Reading an antibody interface with a sterol carrier protein

The target is a sterol carrier protein from Actinomycetes: MPFTDTADATHYLASVFQAGFDDPEISPALAKSGLVLRMDVTEPELVMTVDLVNQTIHTGDSDSGAPEANMTLGLTADTANRFWQGKVSVPLAVARGQIKLGGALPKLIALLPSAKPIQQRYVATLAADGRADLIA

The starting binder is an antibody Fv: VH: EVQLVQSGAEVKKPGASVKVSCKASGYTFTDYAIHWVRQAPGQGLEWIGGIYPGYDFIIYRRKFQGRVTMTADTSTSTVYMELSSLRSEDTAVYYCARGDDNYVDYWGQGTLVTVSS VL: DVQVTQSPSSLSASVGDRVTITCRSSQSIKFKHIITYLSWYLHKPGKAPQLLIYEESKLASGVPDRFSGSGSGTDFTLTISSLQPEDFATYYCMQYLGGLYTFGQGTKVEIK

Computed backbone of the complex, before any changes:
Amino acid sequence: MPFTDTADATHYLASVFQAGFDDPEISPALAKSGLVLRMDVTEPELVMTVDLVNQTIHTGDSDSGAPEANMTLGLTADTANRFWQGKVSVPLAVARGQIKLGGALPKLIALLPSAKPIQQRYVATLAADGRADLIA
Amino acid sequence: EVQLVQSGAEVKKPGASVKVSCKASGYTFTDYAIHWVRQAPGQGLEWIGGIYPGYDFIIYRRKFQGRVTMTADTSTSTVYMELSSLRSEDTAVYYCARGDDNYVDYWGQGTLVTVSS
Amino acid sequence: DVQVTQSPSSLSASVGDRVTITCRSSQSIKFKHIITYLSWYLHKPGKAPQLLIYEESKLASGVPDRFSGSGSGTDFTLTISSLQPEDFATYYCMQYLGGLYTFGQGTKVEIK
């Protein structure tokens, strides 16, 4: 149980997307993806809708304000945390059922290069926050 | 016109490997996936895995992980599937099929692989 | 893994008959918002399989309109409104879920 509650998980797992939106080297590729991601995270429970086009993040199993998703991901918070540390192979995780993917697989693959710079910074963020308990 | 042309039939002994080719034409090779599906005698269709030549990305059904290798050669628009450590239950017709994530639309003619001692 | 079950396994029919084949998917209830798709294929011995229906109910190019697909959730149906001589074949449904394809076990439609 790496995260203590939904707020703890949201802080870290939403922040990686905000870091991409705030980075001028990454942000344009995210916008070009055309993707609106719905993420159903468990243990703890967290639902996010991440609009890569308009670069907004919506949390909660939400109201009419969140845009309609065109890609869905189902995974545990532990799997998400490990992915952002570079410890998860997406093809293996999908094949093994660790990540449930709905939508166009090539579009998810196309995002992976944009995730890499953020992954390179994520462990350092955990360490700087004194969160060695999250480091895999 | 989209065409997928596969290599010819193979006869193999248990423990050997087989490599089947699938040459694509009539579309932009890197825009689509190629999936491999087999049918053993008296059995239904079974998906093995897929390769996305434009993304350097491959996914295998768990049952086949460790025994199957898929590769693509973009210069010849050809995909290969290699299945190792063959057993008699691997006797089947092997198909390649083009598609995106939702379905497959064009199929190769099939390649019979027979595994017998 | 998702399981996909077709029924019946085989049937006998005459030209002109209405034929209905069903496909049931076991979906993971844990992730109810995952986008899934279902498609239908025809397969004759010695020939490659052929796409009939994609995205539950959309008719593939060149497929006669006597074929139709319906269903939602976990239950799906292929209907042939008036069976023709060329329709004697084995039919498969296939579900896309989680980046993986899963075929049903097939339904053989035989001449009576």

The site spans target strands carrying Arg38, Thr72 and Leu101, a loop at Gly103 and Ala104, and helices carrying Pro91 and Pro106. Binder residues are marked heavy or light, and numbering is sequential along each chain. All structures, and all judgments of stronger or weaker binding, are computed rather than measured.

The first mutant is heavy G99S/light L97S. Heavy Gly99 has no steady target contact, and light Leu97, in CDR-L3, grazes target Leu101. How should it rank against the start? Far above it in predicted binding, so it becomes the current lead. Light Ser97 hydrogen-bonds to the Leu101 backbone, while heavy Ser99 makes no lasting contact. A small hydroxyl plausibly suits this exposed backbone, though either edit could contribute.

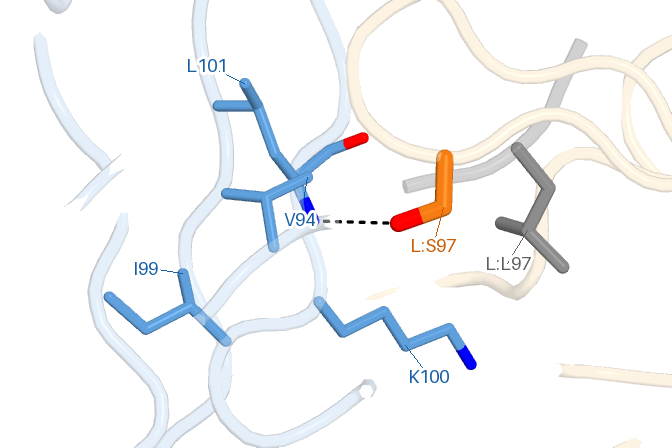
Light L97S near target Lys100 and Leu101, with the old side chain gray, the new one orange and target residues blue. These views use one predicted model apiece and draw its polar contacts as dashes; the text goes by what most predictions agree on, which may be fewer bonds.

Light H33K/I34Y alters CDR-L1. In the current lead, light His33 hydrogen-bonds to target Glu45 and, through its backbone, to Arg38 and Asp40, while light Ile34 rests on target Asp40 and Thr72. What verdict would you give? Strongly unfavorable; predicted binding drops. No reliable bound arrangement emerges, perhaps because the longer side chains disturb a close fit.

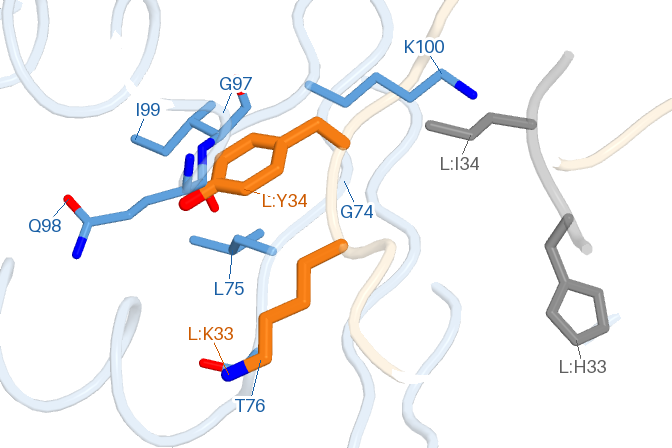
Light H33K/I34Y laid onto the earlier pose, with target Gly74, Leu75 and Lys100.

Heavy D101F/N102L alters CDR-H3, where heavy Asp101 touches target Gly103, and heavy Asn102 meets target Gly102 and hydrogen-bonds to the Gly103 backbone. Does this mutant outperform the current lead? No, it is predicted to underperform badly. The binder shifts, placing heavy Phe101 against target Pro106 and heavy Leu102 against target Ala104. These greasy contacts apparently cannot replace the polar pair.

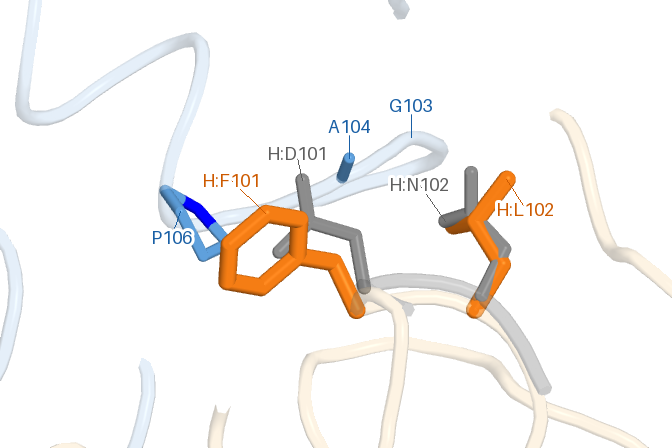
Heavy D101F/N102L near target Gly103, Ala104 and Pro106, with the old binder laid onto the new pose.

In light F31E/Y37G, the outgoing Phe31 lies across target Asp40, Thr42, Gly74, Leu75 and Lys100, and light Tyr37 covers target Gly102. Does this make the binder stickier? No, it is modelled as far less sticky, with no convincing placement. Losing both rings probably removes broad packing, and the glutamate may repel target Asp40.

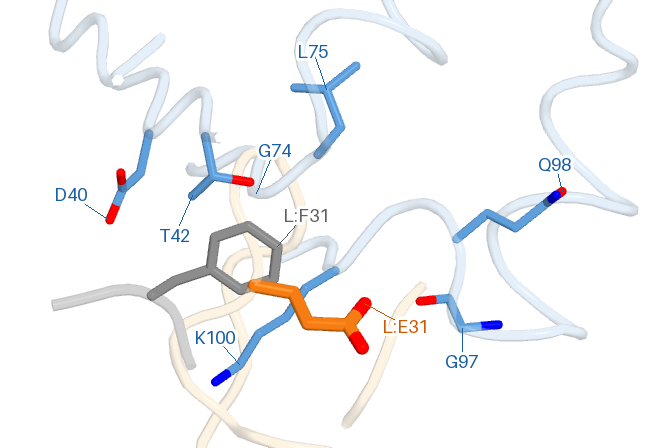
Light F31E laid onto the earlier pose, with target Asp40, Thr42 and Lys100.

Heavy D100Y/light S97A replaces an aspartate with no steady target contact and the serine bonded to target Leu101. Where should it rank? Far below the current lead in computed binding, with its position on the target uncertain. Alanine lacks the bonding hydroxyl, but the bulky tyrosine may also disturb CDR-H3.

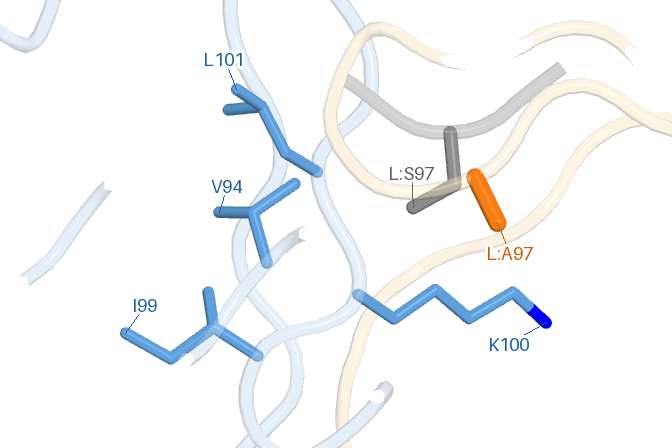
Light S97A laid onto the earlier pose, with target Lys100 and Leu101.

Light I34V/G98Y changes the isoleucine on target Asp40 and Thr72 and a glycine whose backbone pairs with that of target Leu101. What is your verdict? Unfavorable; expected binding falls steeply. The complex cannot be modelled with confidence. Tyrosine may crowd the backbone pairing, although the shorter valine could cost packing too.

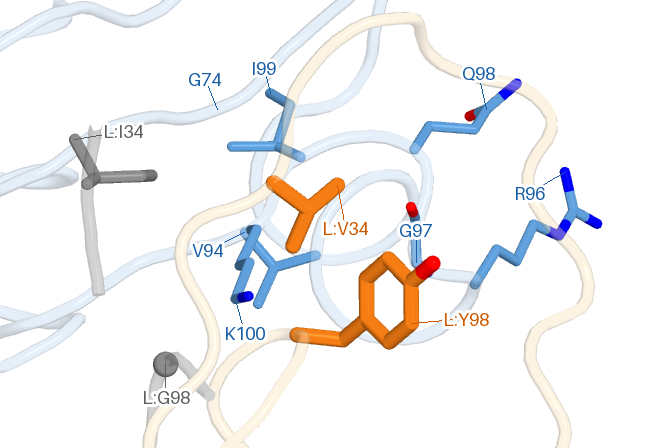
Light I34V/G98Y laid onto the earlier pose, with target Gly74, Val94 and Lys100.

Next comes heavy D100N/light L100F. Heavy Asp100 has no regular target partner, and light Leu100 touches target Ala95. Does the mutant outperform the current lead? Yes, it is predicted to, and both edits carry forward. Light Phe100 reaches target Val94 as well as Ala95, suggesting that the ring covers this hydrophobic helix better. Heavy Asn100 makes no steady contact, but removing the charge might matter.

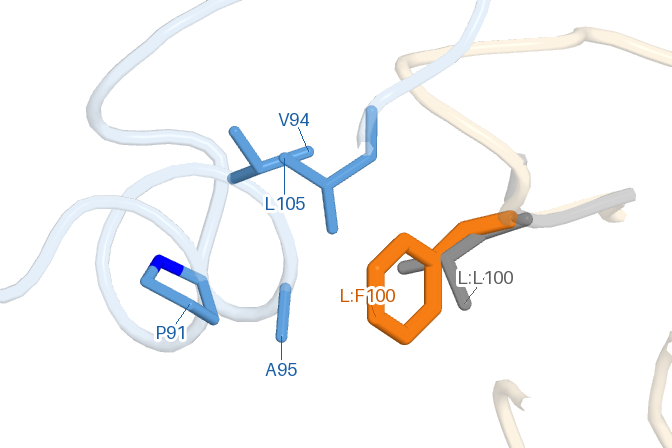
Light L100F beside target Pro91, Val94, Ala95 and Leu105.

Light S97G/F100V edits the serine bonded to target Leu101 and the ring on target Val94 and Ala95. Is the result stickier? No, much less sticky by prediction. Light Gly97 only brushes target Leu101, and light Val100 loses the helix. The binder moves, and heavy Asp101 gives up a salt bridge to target Lys107. Both old side chains likely help seat CDR-L3.

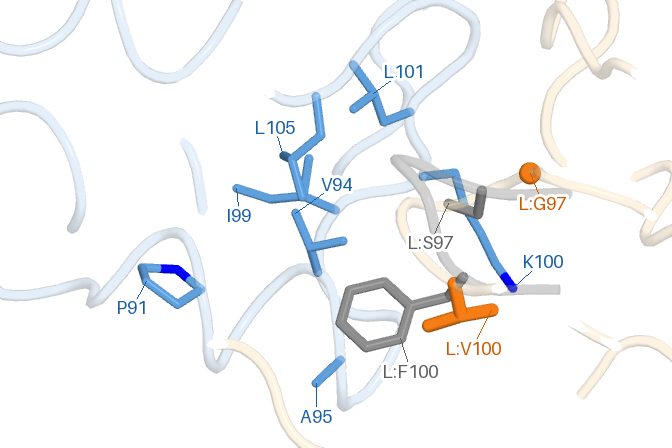
Light S97G/F100V with target Val94, Ala95 and Leu101.

Heavy Y55R/light G99A replaces a CDR-H2 tyrosine lying against target Pro106 and Lys107 and a glycine skimming target Gly103. How should it rank? Far below the current lead in modelled binding, and without a dependable bound structure. Arginine may be repelled by target Lys107, while the added methyl could strain CDR-L3.

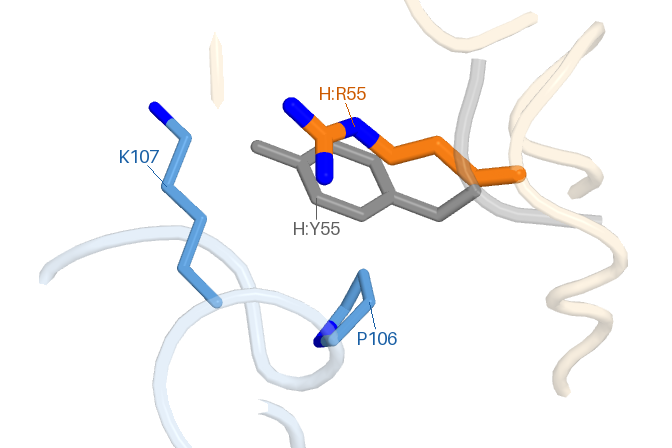
Heavy Y55R laid onto the earlier pose, with target Pro106 and Lys107.

Light I29T/H33N changes an isoleucine just reaching target Thr42 and Thr76 and the histidine bonded to target Arg38, Asp40 and Glu45. What verdict does it earn? Unfavorable; computed binding goes down. In a shifted pose, light Thr29 grazes target Lys100, and light Asn33 only brushes target Arg38 and Thr72. The lost hydrogen bonds are a likely cause, though the edits are not separated.

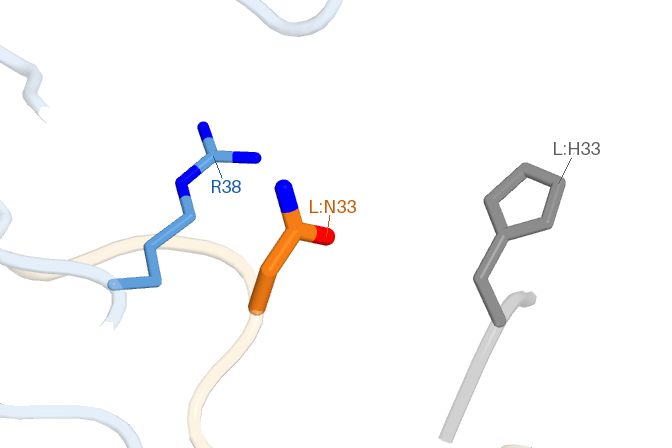
Light H33N near target Arg38, with the old binder laid onto the new pose.

In light K32P/Y101A, the lysine being replaced hydrogen-bonds through its backbone to target Asp40, while the tyrosine has no steady target contact. Does this mutant outperform the current lead? Yes, predicted binding improves, and it takes over. Light Pro32 scarcely meets target Asp40, and light Ala101 has no steady partner. Elsewhere, light Val2 gains a backbone hydrogen bond with target Ala95, and heavy Asp101 settles against target Gly103 and Ala104, while light Tyr96 loses its hold on target Gly103. Proline may stiffen CDR-L1 usefully, but contacts at the edited positions do not explain the gain.

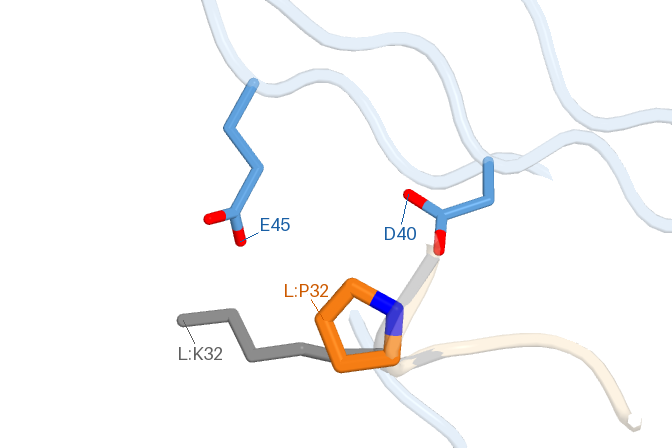
Light K32P near target Asp40 and Glu45.

Heavy Y52F/light F100P alters a tyrosine on target Ala104 and Pro106 and the phenylalanine now on target Val94, Ala95 and Leu105. Does it make the binder stickier? No, it is expected to be far less sticky, and no trustworthy pose results. Proline removes the aromatic ring and may bend CDR-L3, but the missing tyrosine hydroxyl could also matter.

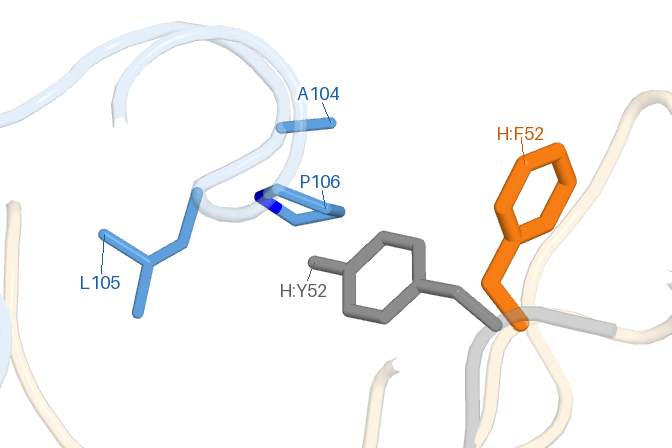
Heavy Y52F laid onto the earlier pose, with target Ala104, Leu105 and Pro106.

Light I29T/S97A changes the isoleucine at the fringe of target Thr42, Thr76 and Lys100 and the serine bonded to target Leu101. Where does it rank? Below the current lead in predicted binding. Light Thr29 has no steady contact, light Ala97 merely skims target Leu101, and the binder shifts. This again suggests a useful hydroxyl, although I29T also recurs among the lower-ranked mutants.

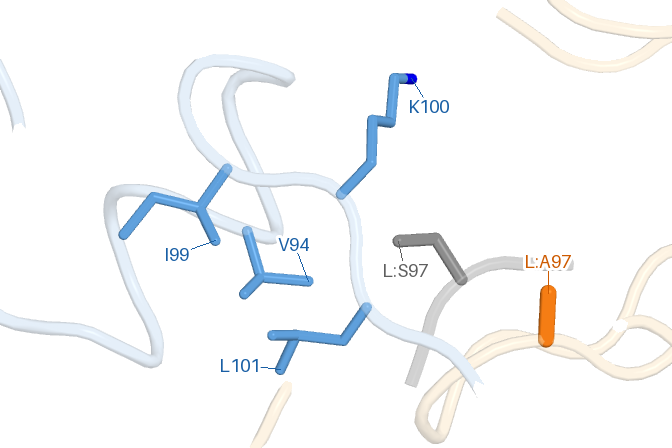
Light S97A with target Val94, Ile99, Lys100 and Leu101.

Heavy Y52L/light H33E replaces the ring on target Ala104 and Pro106 and the histidine among target Arg38, Asp40, Glu45 and Val47. What verdict would you give? Strongly unfavorable; modelled binding falls, leaving no clear placement. Glutamate probably sits poorly beside two target acids, and leucine may cover the proline less well.

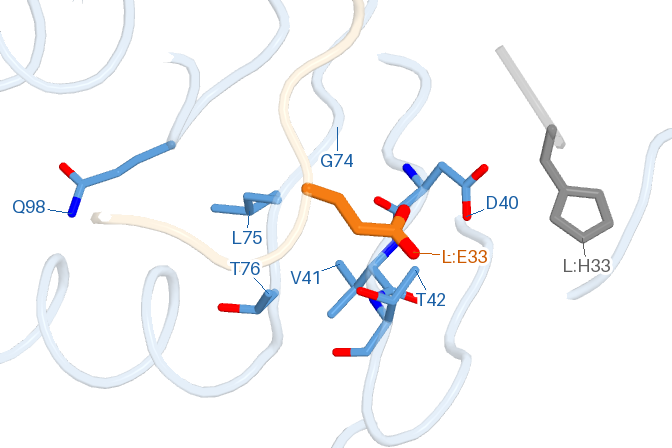
Light H33E laid onto the earlier pose, with target Asp40, Val41 and Thr42.

The best design carries heavy G99S/D100N and light K32P/L97S/L100F/Y101A, and is predicted to bind far better than the start: VH: EVQLVQSGAEVKKPGASVKVSCKASGYTFTDYAIHWVRQAPGQGLEWIGGIYPGYDFIIYRRKFQGRVTMTADTSTSTVYMELSSLRSEDTAVYYCARSNDNYVDYWGQGTLVTVSS VL: DVQVTQSPSSLSASVGDRVTITCRSSQSIKFPHIITYLSWYLHKPGKAPQLLIYEESKLASGVPDRFSGSGSGTDFTLTISSLQPEDFATYYCMQYSGGFATFGQGTKVEIK

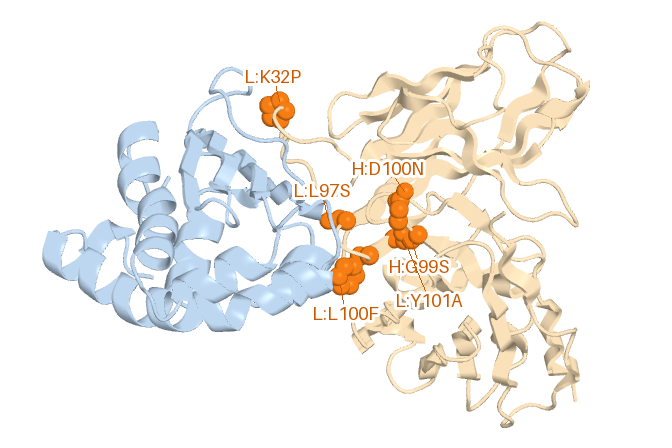
The final complex, with the target pale blue, the binder pale orange and side chains that differ from the start as orange spheres.

Because every edit comes paired with another, preferences at single positions are inferences. The predictions favor small residues against the target Leu101 backbone, with serine at light 97 and glycine at light 98, and an aromatic ring at light 100 over target Val94, Ala95 and Leu105. Across the target's strands they favor light Phe31 and Tyr37 for packing and light His33 for hydrogen bonds, with proline accepted at light 32. Around target Gly103 to Lys107 they favor the rings of heavy Tyr52, Tyr55 and Phe57, plus heavy Asp101 for its salt bridge. They argue against acids near target Asp40 and Glu45, positive charge near target Lys107, bulk at light 98, greasy replacements at heavy 101 and 102, and a smaller side chain at light 100.